# Nanobody variants against a bacterial 5-hydroxyisourate hydrolase

The target, a bacterial 5-hydroxyisourate hydrolase: MSLSTHVLDSARGRPAAGVPVRLESRKQDGWVPVAEATTDDDGRVREFVTDGPPEGVHRLVFDTETYFAGTRAFYPEVVVTFQITDAAEHHHVPLLLSPFAYSTYRGS

The starting binder, a nanobody (VHH): QLQLVESGGGLVQAGGSMRLSCAASGSSDDIYEGWHRQAPGKQRELVAAIMGGQLLYDDSVKGRFTISRDNTKNTVYLQMNSLKVEDTAVYYCARVRPSPDPRFYWGQGTQVTVSS

The predicted pose of the binder on its target:
Amino acid sequence: MSLSTHVLDSARGRPAAGVPVRLESRKQDGWVPVAEATTDDDGRVREFVTDGPPEGVHRLVFDTETYFAGTRAFYPEVVVTFQITDAAEHHHVPLLLSPFAYSTYRGS
Amino acid sequence: QLQLVESGGGLVQAGGSMRLSCAASGSSDDIYEGWHRQAPGKQRELVAAIMGGQLLYDDSVKGRFTISRDNTKNTVYLQMNSLKVEDTAVYYCARVRPSPDPRFYWGQGTQVTVSS
Repeated sequence: MSLSTHVLDSARGRPAAGVPVRLESRKQDGWVPVAEATTDDDGRVREFVTDGPPEGVHRLVFDTETYFAGTRAFYPEVVVTFQITDAAEHHHVPLLLSPFAYSTYRGS
Repeated sequence: QLQLVESGGGLVQAGGSMRLSCAASGSSDDIYEGWHRQAPGKQRELVAAIMGGQLLYDDSVKGRFTISRDNTKNTVYLQMNSLKVEDTAVYYCARVRPSPDPRFYWGQGTQVTVSS
């Protein structure tokens, strides 16, 4: 199945386009790079890998420093770690982002 | 469909107070509940918001404006005190709902005019 994200810029009330995002999978004591993407004009990465990541622990690393270049901001990156227990399901990991706050939840 | 009903705007003298209300239909599990404003010739910008349980304020309104929520009425309020002429704008409430396709939902806007 697939893994997606959607980044919304809550300070501007618009999608956050151009946010670089990495997907990494946890193997033993380390993280293995799996995919890189950049949010589109709608603030989305619709899928990171064909057929989605397998069961296990993964993380999305949002390069918010690049997104906020030239703006005072507190978070140079936002890391969201999550667990996939049923690789047949679609998983959506959205991010509401502002210069000094963020929020995330498991999307349905 | 999510419907946002704003009320409370109008004309007020500088130094005065006003409370805006934004009632939402449907679910009360929104992940973002905010007020934005648009002054003539400017972009719509954040005034105050509740995001992930945190209160956010633009620097220009800190100490004068208070955002709050009435959970029983699915209604968000913006209490505006010590109003200034530069607070004159159309105020829009905004919500983001958890969904596979999250987006900003906007009210129709309410005019706030602060006279000197």

The site spans several target strands and neighboring loops. It offers nonpolar surface at L8, L96, A101 and Y105, a loop running through S10 and A11, and polar or charged side chains such as H6, R44 and R72. The starting nanobody meets it with all three of its binding loops (CDR1, CDR2 and CDR3) and part of its framework. Numbering runs sequentially along each chain and follows no antibody scheme.

Every structure and binding effect here is a computed prediction, so none should be taken as a laboratory result. Each candidate is built from, and compared with, the working design, meaning the best one so far.

Candidate 1. When it comes to F104L, predicted binding to the target gets worse. The binder's F104, in CDR3, rests against target L8, D9, S10, G13 and R14. With leucine there, the nanobody cannot be placed with confidence. A branched side chain may fit this patch less well than a flat ring, and the starting sequence remains the working design.

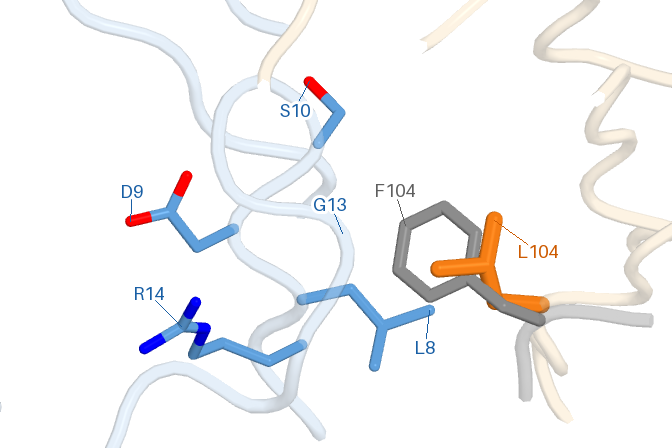
F104L, with the old side chain in gray, the new one in orange, and target L8, D9, S10, G13 and R14 in blue. Throughout, dashed lines are the polar contacts of just the one model drawn; the discussion ignores those that don't recur across predictions.

Candidate 2. V96M versus the working design: much weaker predicted binding. The binder's V96, also in CDR3, makes a hydrophobic contact with target L8. The methionine variant yields no reliable bound structure. Since both side chains are nonpolar, the extra length is the likelier problem, and valine stays.

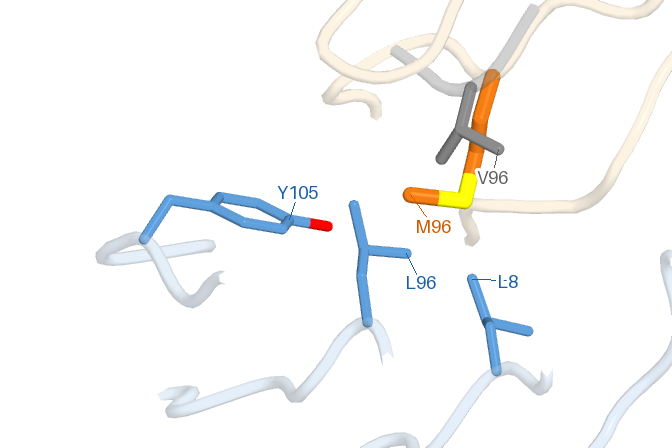
The binder's V96M beside target L8, L96 and Y105.

Candidate 3. The modelled interface after F104Y is plausibly less stable. Tyrosine keeps the ring that lies against target L8 and its neighbors and adds only a hydroxyl, yet the binding geometry becomes uncertain. Perhaps that polar tip finds neither room nor a hydrogen-bond partner. The mutation is dropped.

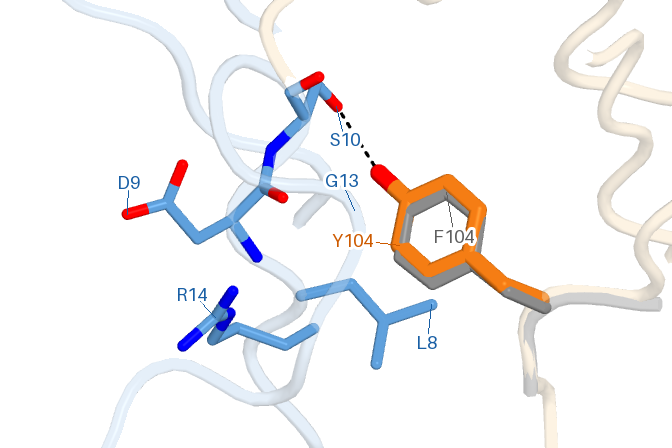
F104Y among target L8, D9, S10, G13 and R14.

Candidate 4. With F104M, predicted binding stays about where it was. Methionine still touches target S10 and G13 but gives up L8, D9 and R14. Elsewhere, binder H36 gains a hydrogen bond to the target's S10 backbone and binder D101 gains one to target H6, while binder P100 and P102 lose some packing. These shifts may offset one another. The working design keeps F104.

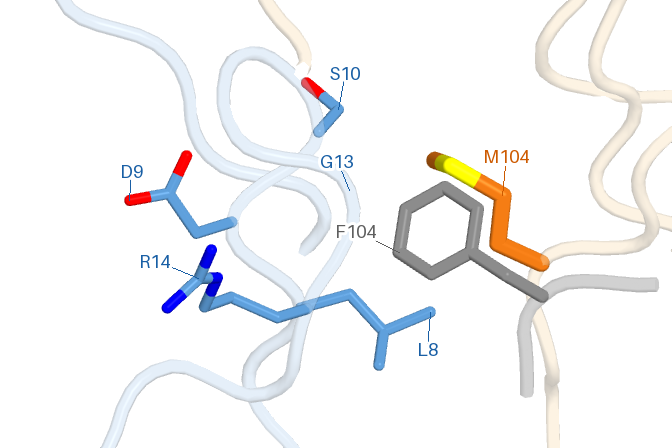
F104M with target L8, D9, S10, G13 and R14.

Candidate 5. I31L plus F104D versus the working design: far weaker in the prediction. The binder's I31, in CDR1, normally leans on target L96 and Y105, and the variant has no trustworthy placement to compare. Putting a charged aspartate where F104 covered target L8 is probably costly, though the two mutations cannot be judged separately. Neither is kept.

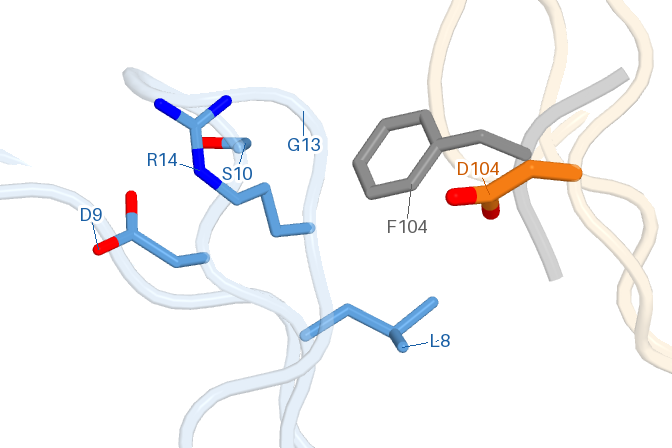
F104D laid onto the earlier design's pose, near target L8, D9, S10, G13 and R14.

Candidate 6. After V96L, the computed interface is plausibly less stable. Valine's contact with target L8 gives way to an uncertain arrangement of the whole complex. Leucine is just one carbon larger, which, together with the methionine result, suggests a tight space. Valine is retained.

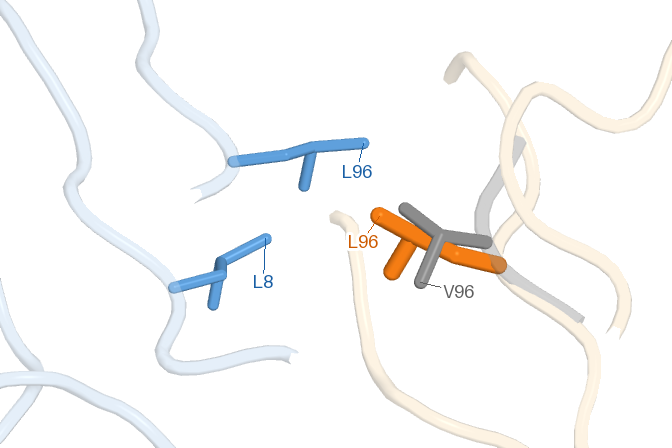
The binder's V96L next to target L8 and L96.

Candidate 7. As for S99F, expected binding is essentially unchanged. The binder's S99, in CDR3, only grazes target Y105. Phenylalanine settles against target S108 instead, while binder P100 loses its own contact with that residue. This looks like an even trade, and it is not carried forward.

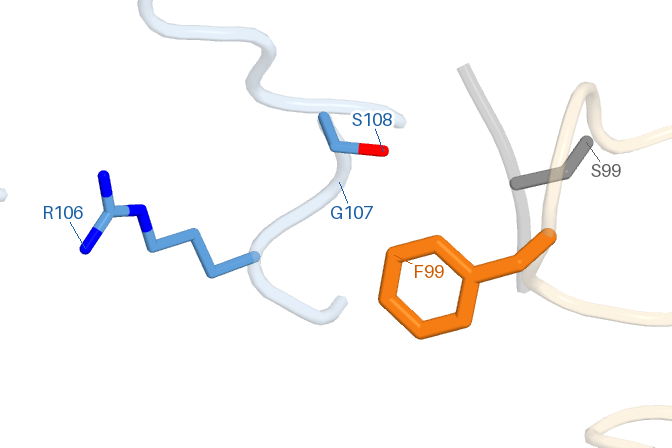
S99F alongside target R106, G107 and S108.

Candidate 8. V96Y versus the working design: predicted to be much weaker. A large aromatic side chain replaces the compact valine beside target L8, and no dependable complex emerges. Crowding would account for this result as well as those for methionine and leucine, so V96 stays.

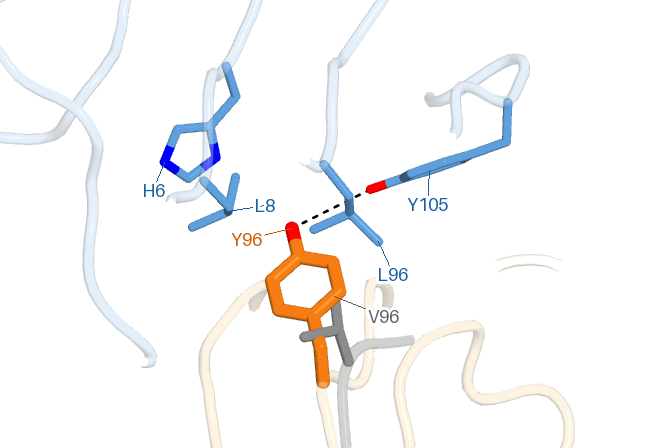
The binder's V96Y with target H6, L8, L96 and Y105.

Candidate 9. The modelled interface after M51I and G52Y is plausibly far less stable. In CDR2, binder M51 lies across target L96, A101 and Y102, while binder G52 just brushes target S103. The variant cannot be positioned reliably. Isoleucine may lack methionine's reach, or tyrosine may not fit where glycine did. Both are discarded.

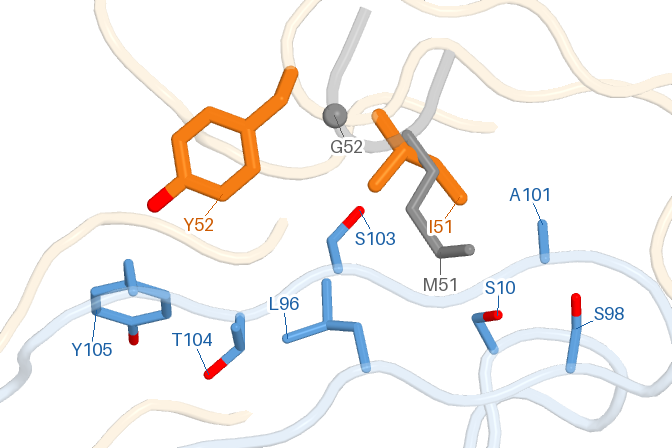
M51I and G52Y near target residues including L96, A101, S103 and Y105.

Candidate 10. When it comes to I31W with Y32S, predicted binding holds roughly steady. Tryptophan extends isoleucine's footprint on target L96 and Y105 to P94, L95, S103 and T104, and hydrogen-bonds to S103. Next door, serine loses the packing and hydrogen bond that binder Y32 made with target S10, although binder H36 now bonds to that backbone. Binder V96, P100 and P102 also lose packing. Gains and losses seem to cancel, and the pair is left behind.

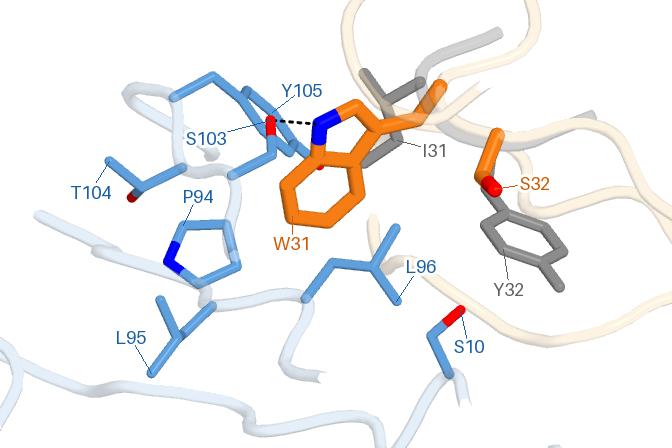
I31W and Y32S with target residues including S10, P94, L96, S103 and Y105.

Candidate 11. I31V and F104Q versus the working design: far weaker computed binding. Valine shortens the side chain facing target L96 and Y105, and glutamine puts a polar amide where the ring met target L8. Either could erode hydrophobic packing, but there is no credible bound structure to tell which. The working design is unchanged.

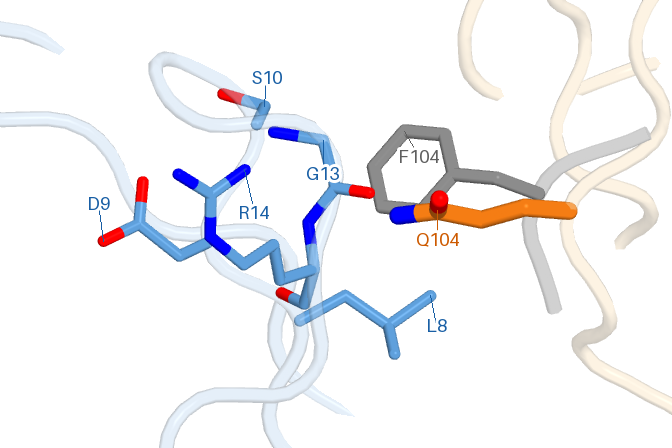
F104Q laid onto the earlier design's pose, beside target L8, D9, S10, G13 and R14.

Candidate 12. After P100S and D101W, the predicted interface is plausibly as stable as before. Serine loses proline's contact with target S108. Tryptophan exchanges aspartate's salt bridge to target R44 for packing against H6, R44 and H92, and binder P102 picks up target L8. Broad aromatic contact may make up for the lost charge pair, but with no net benefit these CDR3 mutations are set aside.

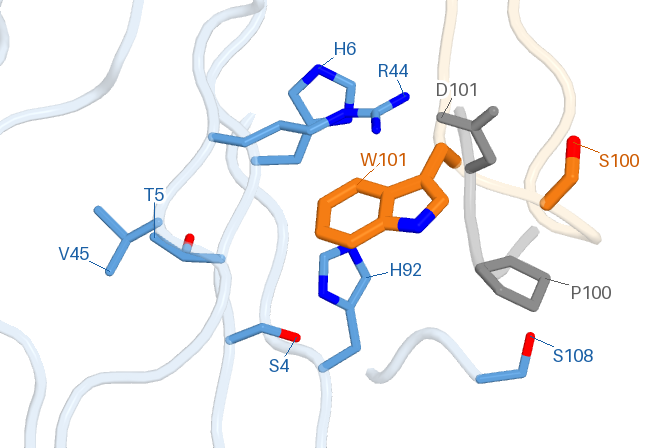
P100S and D101W near target residues including H6, R44, H92 and S108.

Candidate 13. With P100E, predicted binding gets better. Glutamate keeps proline's contact with target S108, and its backbone forms a hydrogen bond to target H92. No salt bridge appears, so the benefit may come from releasing proline's constraint on the loop more than from adding charge. P100E joins the working design.

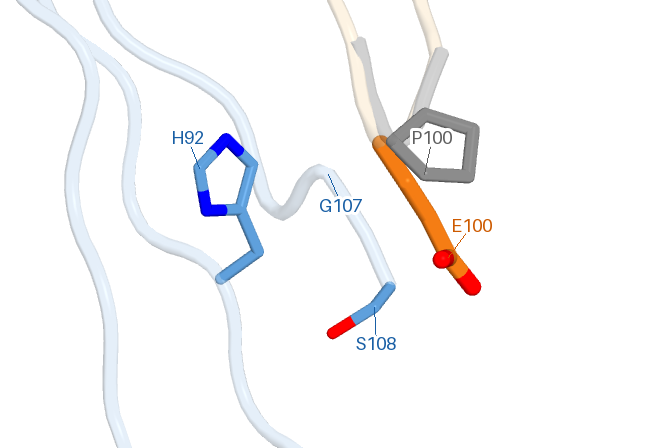
P100E beside target H92, G107 and S108.

Candidate 14. M51D and F104I versus the new working design: much weaker, as modelled. Aspartate brings a charge to where methionine covered target L96, A101 and Y102, and isoleucine replaces the ring near target L8 with a branched side chain. Either could be responsible, since the resulting structure is too uncertain to interpret. Neither goes forward.

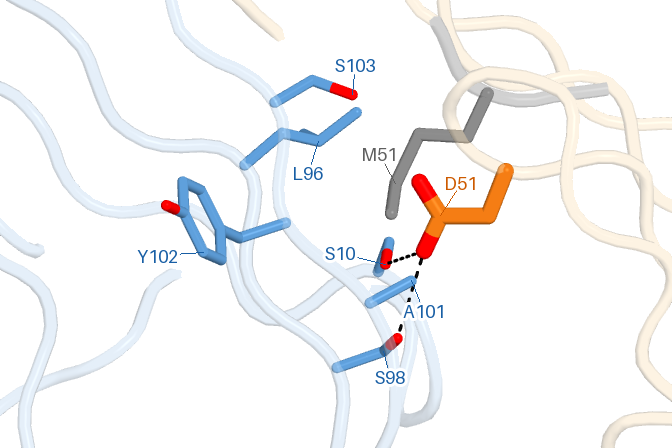
M51D facing target residues including L96, A101 and Y102.

Candidate 15. The computed interface after S99G and P102N is plausibly less stable. In the working design, the backbone of binder S99 hydrogen-bonds to target Y105, a bond that glycine loses. Asparagine preserves proline's backbone bond to target H6 and adds bonds to H92 and Y105, but no longer packs against H6. Binder E100 also loses its bond to target H92, and binder Y32 leaves target L96. A floppier CDR3 may outweigh the new bonds, and the pair is dropped.

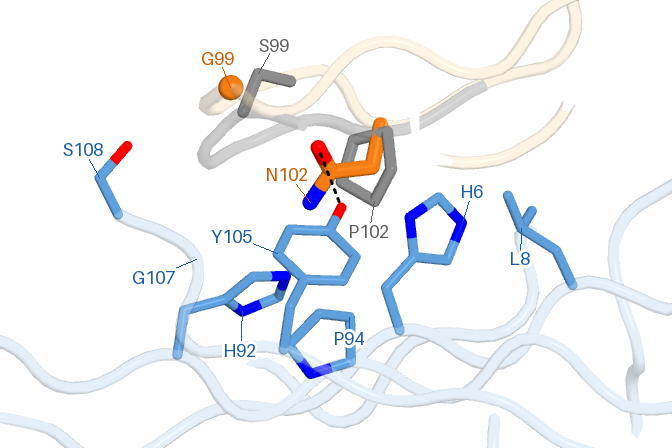
S99G and P102N with target residues including H6, H92, Y105 and S108.

Candidate 16. As for S99H with F104N, expected binding gets much worse. The nanobody adopts a different pose, in which neither new side chain keeps a consistent hold on the target. The backbone bond to target Y105 and the ring's packing around target L8 are both gone. Losing F104 as an anchor is a reasonable suspect, though histidine may contribute. Both are rejected.

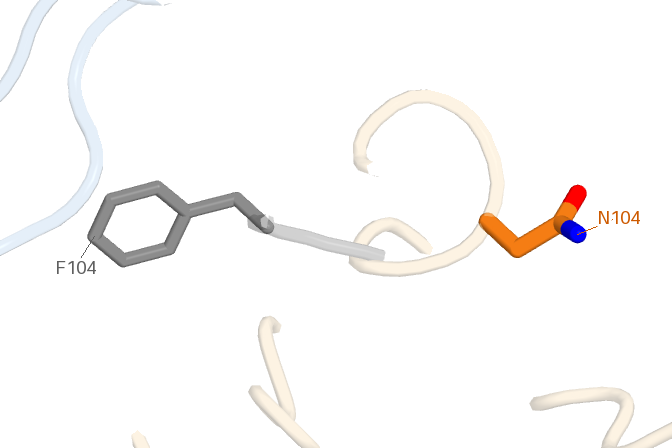
F104N with the old binder laid onto the new pose, where no target residue is close enough to draw.

Candidate 17. G52N and S99T versus the working design: stronger predicted binding. Asparagine only skims target S103, as glycine did, and threonine keeps serine's backbone hydrogen bond to target Y105. The contacts therefore do not explain the gain, and neither mutation can be credited alone. Both enter the working design.

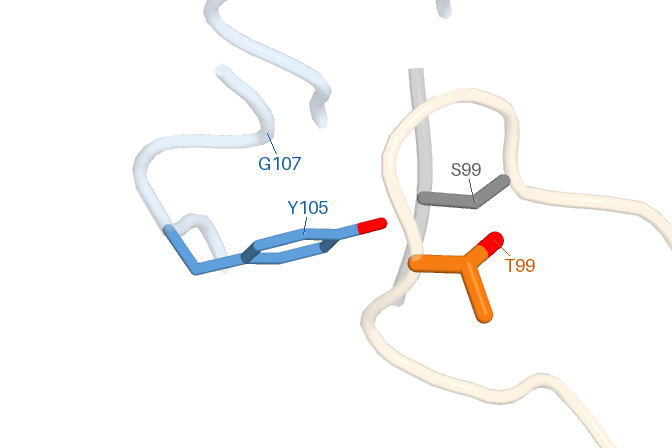
S99T next to target Y105 and G107.

Candidate 18. After P98I and P102N, the modelled interface is plausibly less stable. Isoleucine rests on target Y105, as binder P98 did in CDR3. Asparagine again bonds to target H6, H92 and Y105, but trades proline's packing on L8, P94 and Y105 for packing on H6. Binder T99 loses its bond to target Y105, and binder Y32 its contact with target L96. P102N is shared with candidate 15, which casts suspicion on it without isolating it. The pair is not kept.

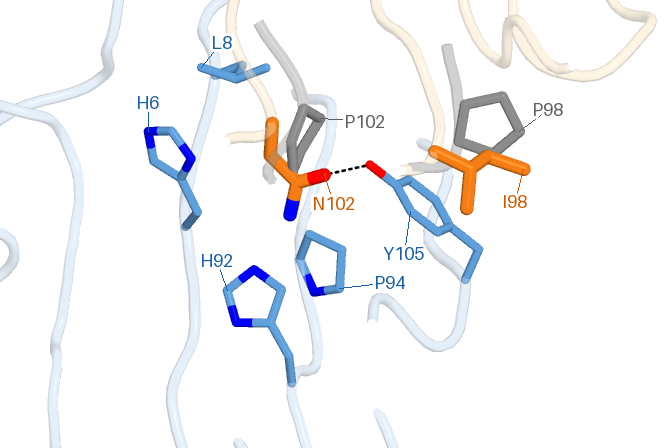
P98I and P102N among target H6, L8, H92, P94 and Y105.

Candidate 19. When it comes to Y32F and P98L, predicted binding improves. Phenylalanine stays against target S10 but loses tyrosine's hydrogen bond to that backbone and its contact with target L96. Leucine takes over proline's packing on target Y105. Meanwhile, binder H36 bonds to the target's S10 backbone and touches G13, and binder I31 reaches target S103. The benefit may lie in this resettling, and the mutations are kept together.

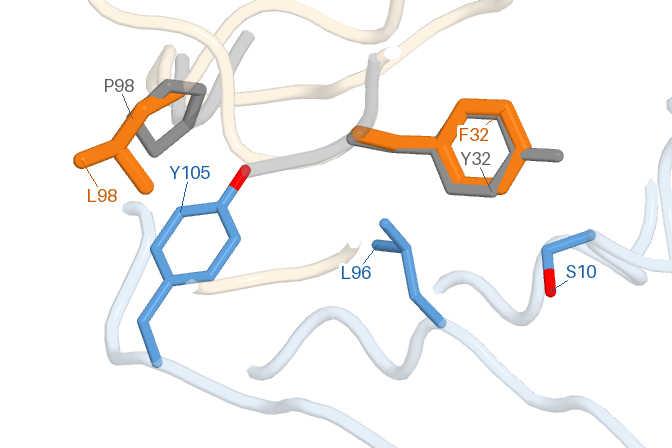
Y32F and P98L with target S10, L96 and Y105.

Candidate 19 is the best design overall. It carries Y32F, G52N, P98L, S99T and P100E, has a confidently modelled interface, and is predicted to bind far better than the start.

Its sequence: QLQLVESGGGLVQAGGSMRLSCAASGSSDDIFEGWHRQAPGKQRELVAAIMNGQLLYDDSVKGRFTISRDNTKNTVYLQMNSLKVEDTAVYYCARVRLTEDPRFYWGQGTQVTVSS

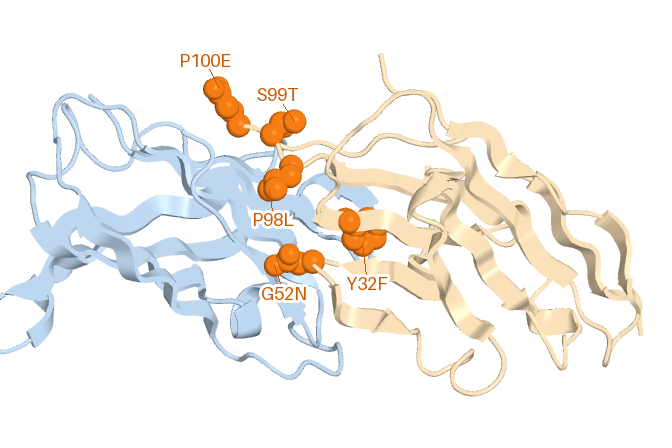
The final complex, with the target in pale blue, the binder in pale orange, and side chains that differ from the start as orange spheres.

So what does this target want from a binder? The predictions favor closely fitted nonpolar side chains at the heart of the interface. Binder position 104 suits phenylalanine, spread over target L8, D9, S10, G13 and R14, and methionine is the only replacement tried that keeps pace. Binder position 96 suits a small valine against target L8 and L96. Binder I31 and M51 cover the patch around target L96, with room for tryptophan at 31, at least alongside Y32S.

Polar contacts surround that core in the final model. From the framework, H36 and L46 hydrogen-bond to the target backbone at S10 and A11, Q43 bonds to target R14, and D59 pairs with target R72. Binder N52 now bonds to target S103, and binder D101 engages target H6, H92 and R44, although tryptophan is tolerated there together with P100S. In CDR3, the predictions favor L98 and T99 against target Y105, glutamate at 100, and proline retained at 102. Of the mutations kept, only P100E shows its predicted benefit on its own.

The predictions argue against enlarging binder V96 or putting branched or polar side chains at 104. On the less direct evidence of paired mutations, they also discourage replacing binder M51 with isoleucine or aspartate, or giving up P102 for an asparagine, even one that makes extra hydrogen bonds.